# Designing a minibinder for a Labrys DUF885 domain-containing protein

Target, DUF885 domain-containing protein from Labrys: MHAHTVRHFARRLCLASSLALSACFLSGSAGASDDQVKLTAPMVEKFIAARGELAVLAADLTKKYGDRSDTPGDDPVASLPAFQDIAEAKTRTDAILTKYDFKDLDTLDIVTNSVMLAYQADVPDNSGGNAAENAQNDPEAEKAKARAEIEADQSLTPEKRKEALQQLDEQFASLQALTPLPGNAEVVKPFLDRLKPIAEAN

Starting minibinder: MTEKEVVKRQIEKFEEILKDEDPFFRRLVKAFMVRDLKNEKFAVFFLKRIIKQIVKIVPEKEEELEEALKEFARELREARKRR

This is the structural model for those sequences.
Amino acid sequence: MHAHTVRHFARRLCLASSLALSACFLSGSAGASDDQVKLTAPMVEKFIAARGELAVLAADLTKKYGDRSDTPGDDPVASLPAFQDIAEAKTRTDAILTKYDFKDLDTLDIVTNSVMLAYQADVPDNSGGNAAENAQNDPEAEKAKARAEIEADQSLTPEKRKEALQQLDEQFASLQALTPLPGNAEVVKPFLDRLKPIAEAN
Amino acid sequence: MTEKEVVKRQIEKFEEILKDEDPFFRRLVKAFMVRDLKNEKFAVFFLKRIIKQIVKIVPEKEEELEEALKEFARELREARKRR
């Protein structure tokens, strides 16, 4: 069982780790926390204002040029990348971004991610799950359990065991990117009422 | 169907989509989904991000995972109208 499981895991992860994980950490990631940024109150103010104007622009562009996005519906700002090959759309998008000190849509997306992660940490948890189910599915506990199983698997060579442990740790770190940066929840807390429409559109 | 039931079905659907992948990876994905999708108001946001991380590891599943996300978003909107 463990040998069969590890062979599947190692085969998939060797291919992924030689290309995807190295590329993830080297090619186009923006540093240690490439999906988040340290927030400040002025950034959140600008974020709210920019999102408001960009939503109006997205609606106007959809009306003028038609729906170009696969992800319509809840967040109109998410449609803006689909318009960036149209000169008018790019110019108007860039004007709003510059007005509020955002370099580009990718930078705005990182701030959106940072704000949303912080926002969720600040709002009441409406989970109906029981304590036993929640404890059973804790990601840290699951990682520790998987590490122990890999370390105890006597059918693995030392090299395969090392690779499996590395891949587990890298996969966990990738999935863990959904934790808000320290301090961001506190920064976002005064803005919860103003952020609610943005968060609920997602 | 309630929003919580829609989320539970989505976790089961991802388990089925990933059933031929490494068991340790599947267990990690489930643990993060249970933790991160428990607030239904942000579940679409978090699932998009989870899918991005899964696709880095299993890119051949991207189309199937993205279709599941579209269905999930529709089902959640439908469940919200019943509140």

Every structure here is computed, and every verdict on binding is a prediction from the modeled interface rather than a measurement.

Trial 1. We apply K4Y/F24L/F25K to the starting design, our first baseline. Binder K4 grazes the target's N126–G128 loop, F24 lies against target A146, E149 and I150, and F25 against Q171. As a result of these replacements, predicted affinity falls, and we keep the baseline. Y4 settles against the loop, but L24 trades E149 and I150 for L168, and K25 hardly reaches Q171. Giving up both aromatic rings probably leaves this patch poorly covered.

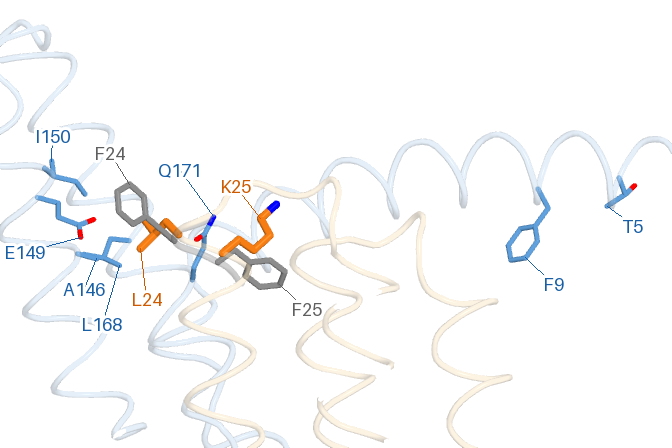
F24L/F25K near target A146, I150 and Q171, with old side chains in gray, new ones in orange and target residues in blue. Dashes in these pictures mark polar contacts in a single prediction; the text counts only contacts that most of the models share.

Trial 2. Next is F45W/I57Y/V58E. Binder F45 rests on target N113, M116 and L117, I57 meets Q171, and V58 brushes R12. Here's the takeaway: predicted binding holds steady, so the baseline stays. W45 loses L117, Y57 hydrogen-bonds to the backbone of target E170, and E58 finds no lasting partner. Larger rings seem to fit here, with gains and losses perhaps cancelling.

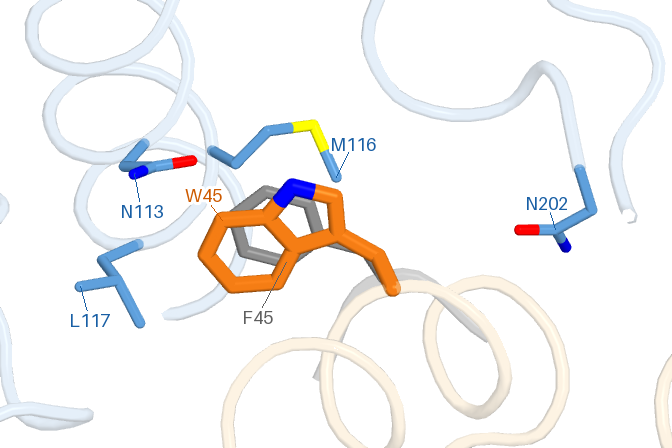
F45W beside target N113, M116 and L117.

Trial 3. Now take F32Y/V34E/Q53R. Binder F32 sits among target P139, F172, L175 and Q176, V34 touches N137, and Q53 hydrogen-bonds to S174. These replacements, when placed in the baseline, leave predicted binding where it was, and we set them aside. Y32 exchanges F172 and Q176 for L178, E34 still meets N137, and R53 forms a salt bridge with target D35. Tyrosine plausibly preserves enough of the ring's nonpolar contact.

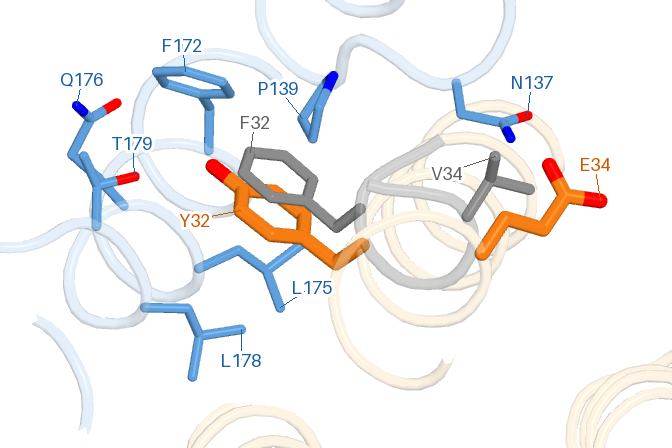
F32Y/V34E with target N137, P139, F172, L175 and L178.

Trial 4. Consider F24A/L28H/Q53M. Binder F24 covers target A146, E149 and I150, L28 nestles among K143, L168, Q171 and F172, and Q53 bonds to S174. If these are engineered into the binder, the target is predicted to find it a much looser partner, so we leave them out. A24 only skims A146, H28 touches just E142 and L168, and M53 cannot make the hydrogen bond. Shrinking one hydrophobic side chain while making its neighbor polar likely undermines the packing of the binder's second helix.

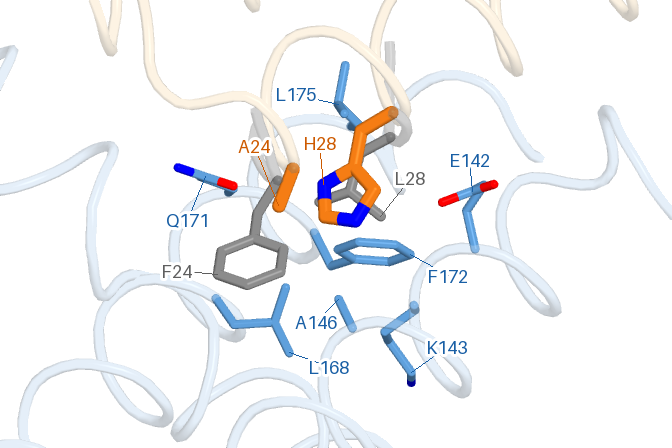
L28H/F24A near target E142, A146, L168 and F172.

Trial 5. We turn to E21A/F24I/K56R. Binder E21 forms a salt bridge with target R12, F24 has its patch around A146, and K56 has no regular partner. I'd call this set neutral for predicted binding, and the baseline stands. The bridge disappears and R56 makes only glancing contact, while I24 holds target A146 and I150. That suggests the bridge is dispensable, and that a nonpolar side chain reaching I150 can serve at 24.

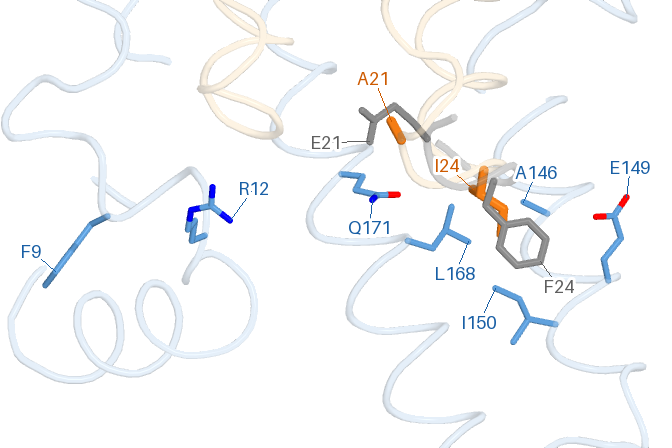
F24I/E21A with target R12, A146 and I150.

Trial 6. Here we have R27N/F32S/R77H. Binder R27 pairs with target E142 and E149, F32 lies between P139, F172 and L175, and R77 pairs with D74. As a result of this set, predicted affinity drops sharply, and we discard it. The binder shifts on the target: N27 and H77 lose the salt bridges, and S32 scarcely meets P139 and L175. Losing charge pairing and a large hydrophobic surface together could explain the drop, though we cannot divide the blame.

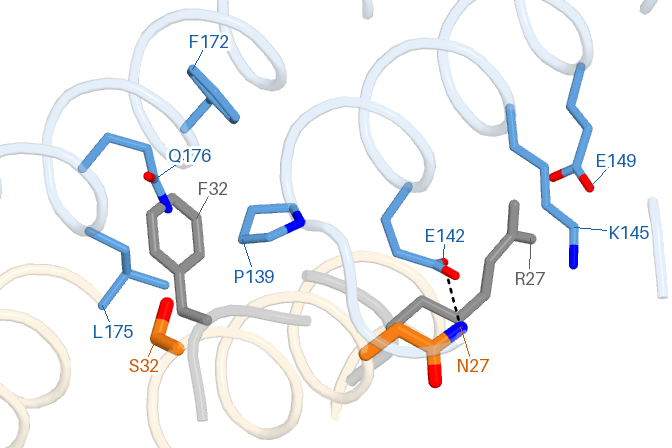
F32S/R27N near target P139, E142, E149 and L175.

Trial 7. The replacements are F32L/E40M/Q53E. Binder F32 contacts target P139, F172, L175 and Q176, E40 has no stable partner, and Q53 bonds to S174. The takeaway is that predicted binding deteriorates, so the baseline remains. M40 finds target A201, E53 loses the hydrogen bond, and L32 touches P139, L175 and L178. The binder also moves, pulling its L28 off target K143 and L168. Leucine may fill the space at 32 less well than a six-membered ring.

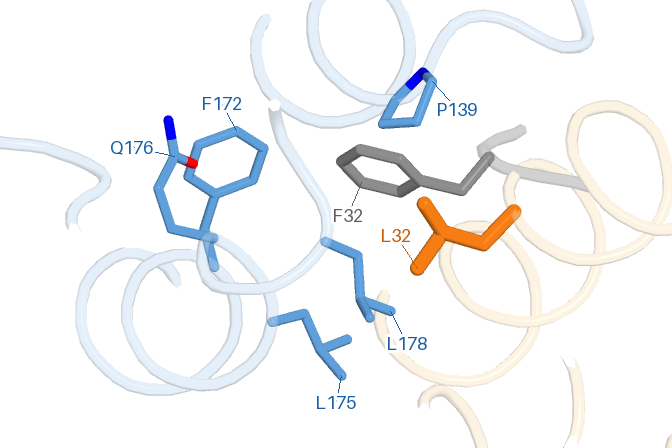
F32L among target P139, F172, L175 and L178.

Trial 8. With E40K/V44G/K56Y, we replace binder residues that make no consistent target contact. Placed in the baseline, they shift predicted binding unfavorably and are dropped. The new residues only graze the target, while binder R49 loses its salt bridge to target D109 and its hydrogen bond to N113, pairing with D35 instead. The effect may be indirect, since glycine tends to destabilize helices and position 44 shares a helix with R49.

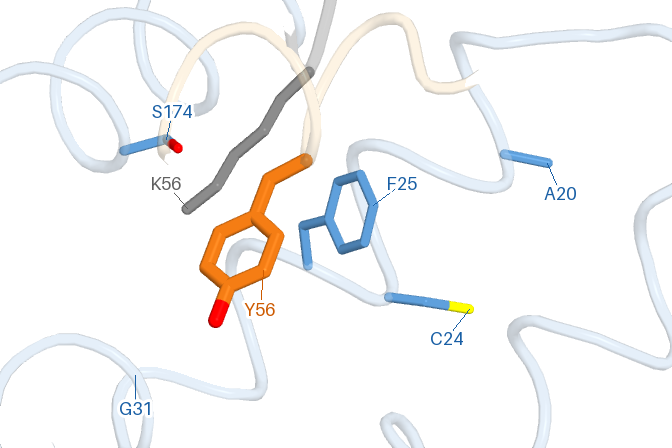
K56Y near target F25 and S174.

Trial 9. Now for F24Y/F25W/I51V. Binder F24 lies on target A146, E149 and I150, F25 meets Q171, and I51 has no lasting target contact. With these engineered in, the target is predicted to find the binder a tighter partner, and all three enter the new baseline. Y24 keeps A146 and I150, and W25 keeps Q171. Binder D22 gains a hydrogen bond to target Q171, and binder R35 one to the L178 backbone. Those bonds may help, but no single replacement can take the credit.

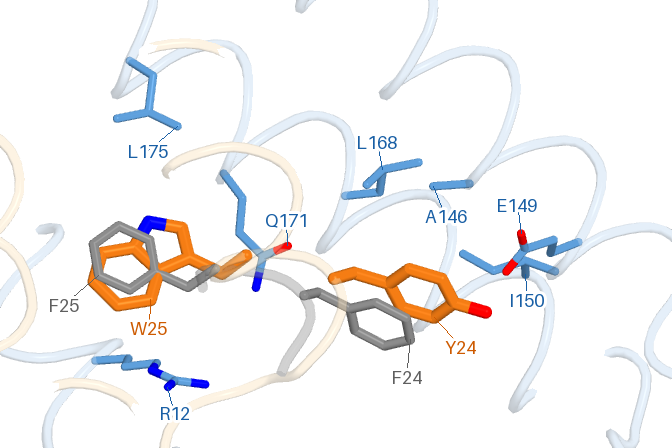
F24Y/F25W beside target A146, I150 and Q171.

Trial 10. On this baseline we try E21N/F32W/V58I. Binder E21 pairs with target R12, F32 contacts P139, F172, L175 and L178, and V58 has no regular partner. I'd call this a loser for predicted binding, and we don't keep it. N21 gives up the bridge, I58 adds no contact, and W32 keeps the same neighbors. However, binder V29 loses target L175, and binder R35 loses its bond to L178. Since the bridge seemed expendable in trial 5, I suspect the bulky tryptophan displaces nearby residues.

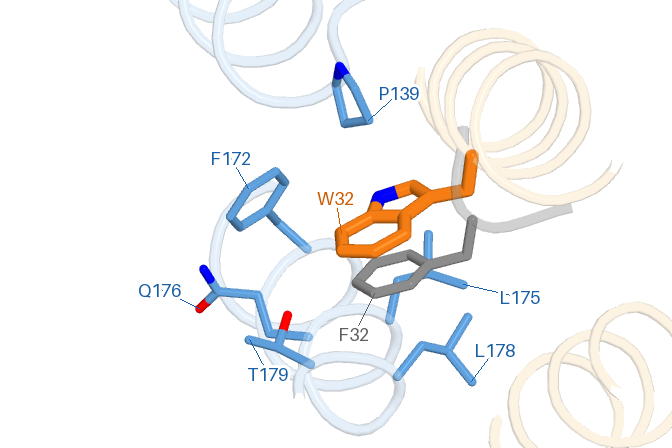
F32W among target P139, F172, L175 and L178.

Trial 11. Next comes W25F/K38G/F45Y. Binder W25 touches target Q171, K38 forms a salt bridge with D125, and F45 rests on M116. As a result of these, predicted affinity is neither gained nor lost, and the baseline is unchanged. F25 still meets Q171, while Y45 hydrogen-bonds to target N113 and reaches N202. G38 forfeits the bridge, which may offset what the tyrosine's hydroxyl adds.

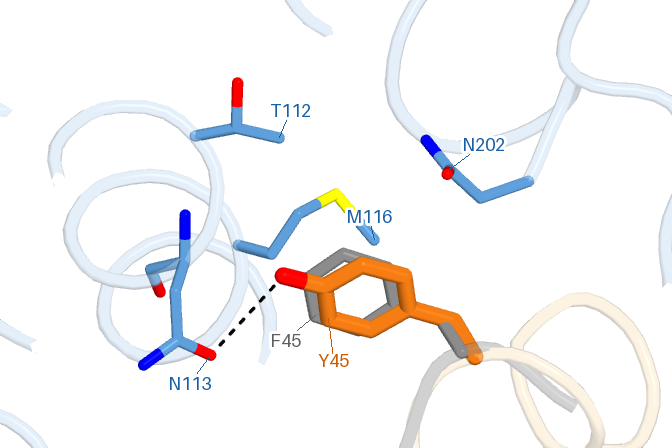
F45Y with target N113, M116 and N202.

Trial 12. We look at W25F/D36L/F45Y. Again binder W25 meets target Q171 and F45 meets M116, while D36 only brushes Q120 and L178. Here's the takeaway: predicted binding improves, and this becomes the baseline. F25 holds Q171, Y45 bonds to N113, and L36 sits against target L178, a more natural neighbor for leucine than for a charged aspartate. The difference from trial 11 points to adding L36, retaining K38, or both.

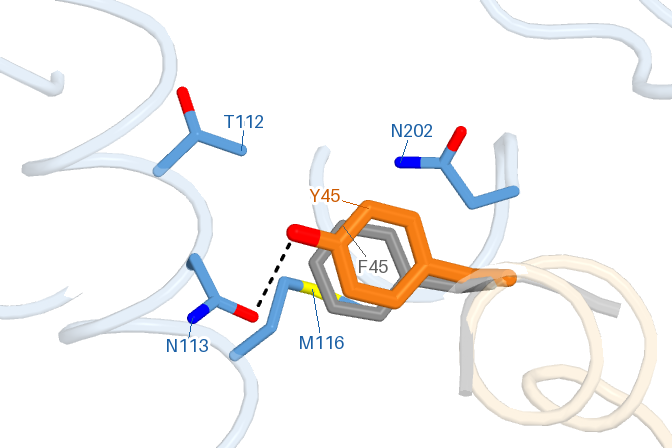
F45Y beside target T112, N113, M116 and N202.

Trial 13. Take F25N/K38L/R77M. Binder F25 leans on target Q171, K38 lies against D125, and R77 is only just in reach of D74. In the baseline, these shift predicted binding very unfavorably, so we pass them over. N25 still touches Q171, L38 leaves D125, and M77 meets target G73. Binder L28 also loses target L168, and Y45 loses its bond to N113. As in trial 1, a polar residue seems a poor substitute for the ring at 25, though the other replacements may contribute.

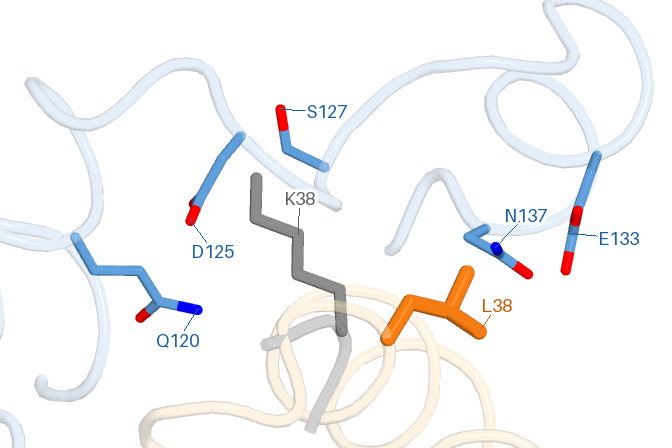
K38L near target D125, S127 and N137.

Trial 14. Y24F/L36D/F45F would be one way to misread this next set, so note the direction: Y24F/L36D/Y45F restores the starting residues. Binder Y24 covers target A146, E149 and I150, L36 meets L178, and Y45 bonds to N113. If these go back in, the target is expected to find a far looser partner, so the baseline holds. F24 keeps the same contacts, but D36 largely loses L178, and F45 has no hydroxyl for N113. Those losses are the likeliest causes. Only I51V now separates this variant from the start, so it cannot by itself explain the predicted gains.

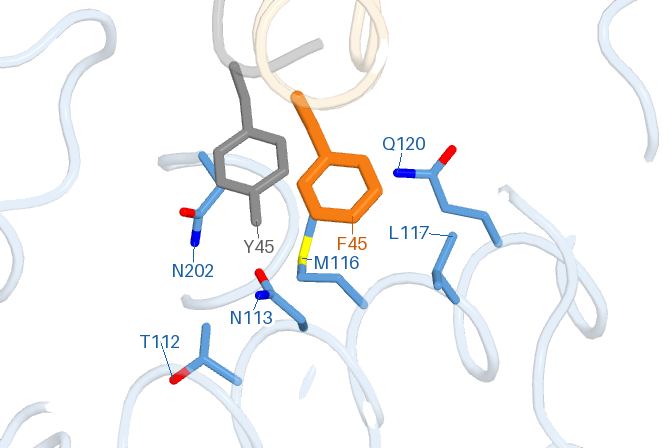
Y45F near target N113, M116 and L117.

Trial 15. We move to R35M/L36A/K70L. Binder R35 touches target P139 and hydrogen-bonds to Q120 and T179, L36 contacts L178, and K70 grazes D70. I'd call this a heavy loser for predicted binding, and it is not carried forward. M35 stays against P139 and T179 without the hydrogen bonds, A36 falls short of L178, and L70 only skims target P72. Both polar bonding at 35 and nonpolar bulk at 36 probably matter.

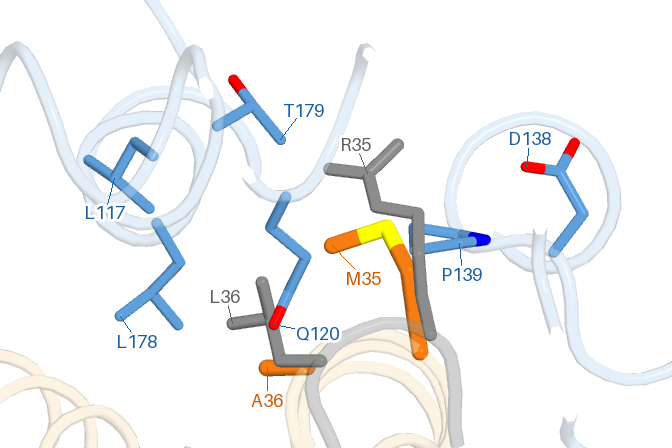
R35M/L36A with target Q120, P139, L178 and T179.

Trial 16. Consider R27Q/A31Y/L36I. Binder R27 pairs with target E142 and E149, A31 fits against N137, P139 and E142, and L36 meets L178. As a result of these replacements, much predicted affinity is lost, and we retain the baseline. Q27 makes no salt bridges, Y31 loses E142, and I36 still reaches L178. The binder shifts, taking its Y24 off target I150. The missing charge and a large ring in a snug space are the more likely culprits.

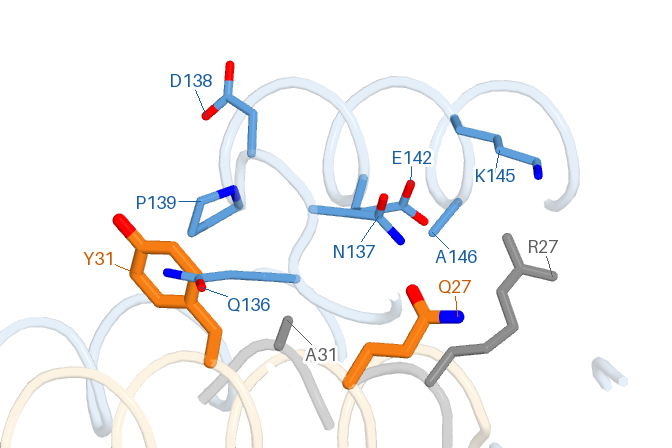
A31Y/R27Q near target N137, P139 and E142.

The best design overall comes from trial 12. It carries F24Y/D36L/F45Y/I51V, has a confidently modeled interface, and is predicted to bind far better than the start.

Final minibinder: MTEKEVVKRQIEKFEEILKDEDPYFRRLVKAFMVRLLKNEKFAVYFLKRIVKQIVKIVPEKEEELEEALKEFARELREARKRR

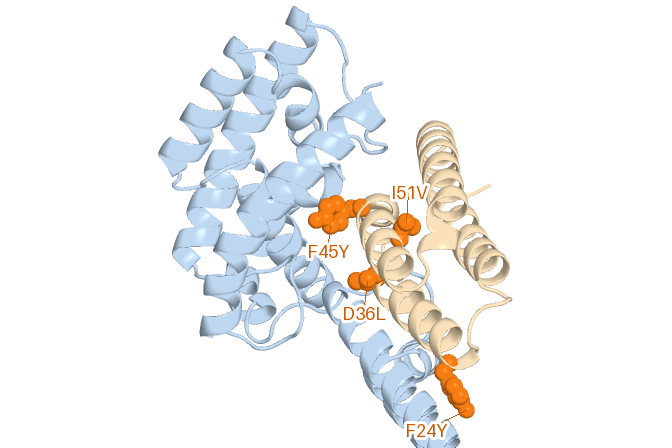
The final complex, with the target in pale blue, the binder in pale orange and side chains that differ from the start as orange spheres.

So what does this target want? Because the replacements came in groups, the preferences at single positions are inferences. The predictions favor a largely hydrophobic face on the binder's second helix: tyrosine at 24 for target A146 and I150, an aromatic ring at 25 for Q171, and leucine at 28 for L168 and F172. They also favor alanine at 31, phenylalanine at 32 between target P139 and L175, and leucine at 36 against L178.

Around that face, they favor arginine at binder position 27 for target E142 and E149, arginine at 35 for Q120 and T179, and probably lysine at 38 near D125. On the third helix, tyrosine at 45 supplies a hydrogen bond to target N113, while binder R49 pairs with D109.

The predictions argue against small or polar side chains on the hydrophobic face, extra bulk at 31, tryptophan at 32, removing the charge at 27 or 35, and probably glycine at 44.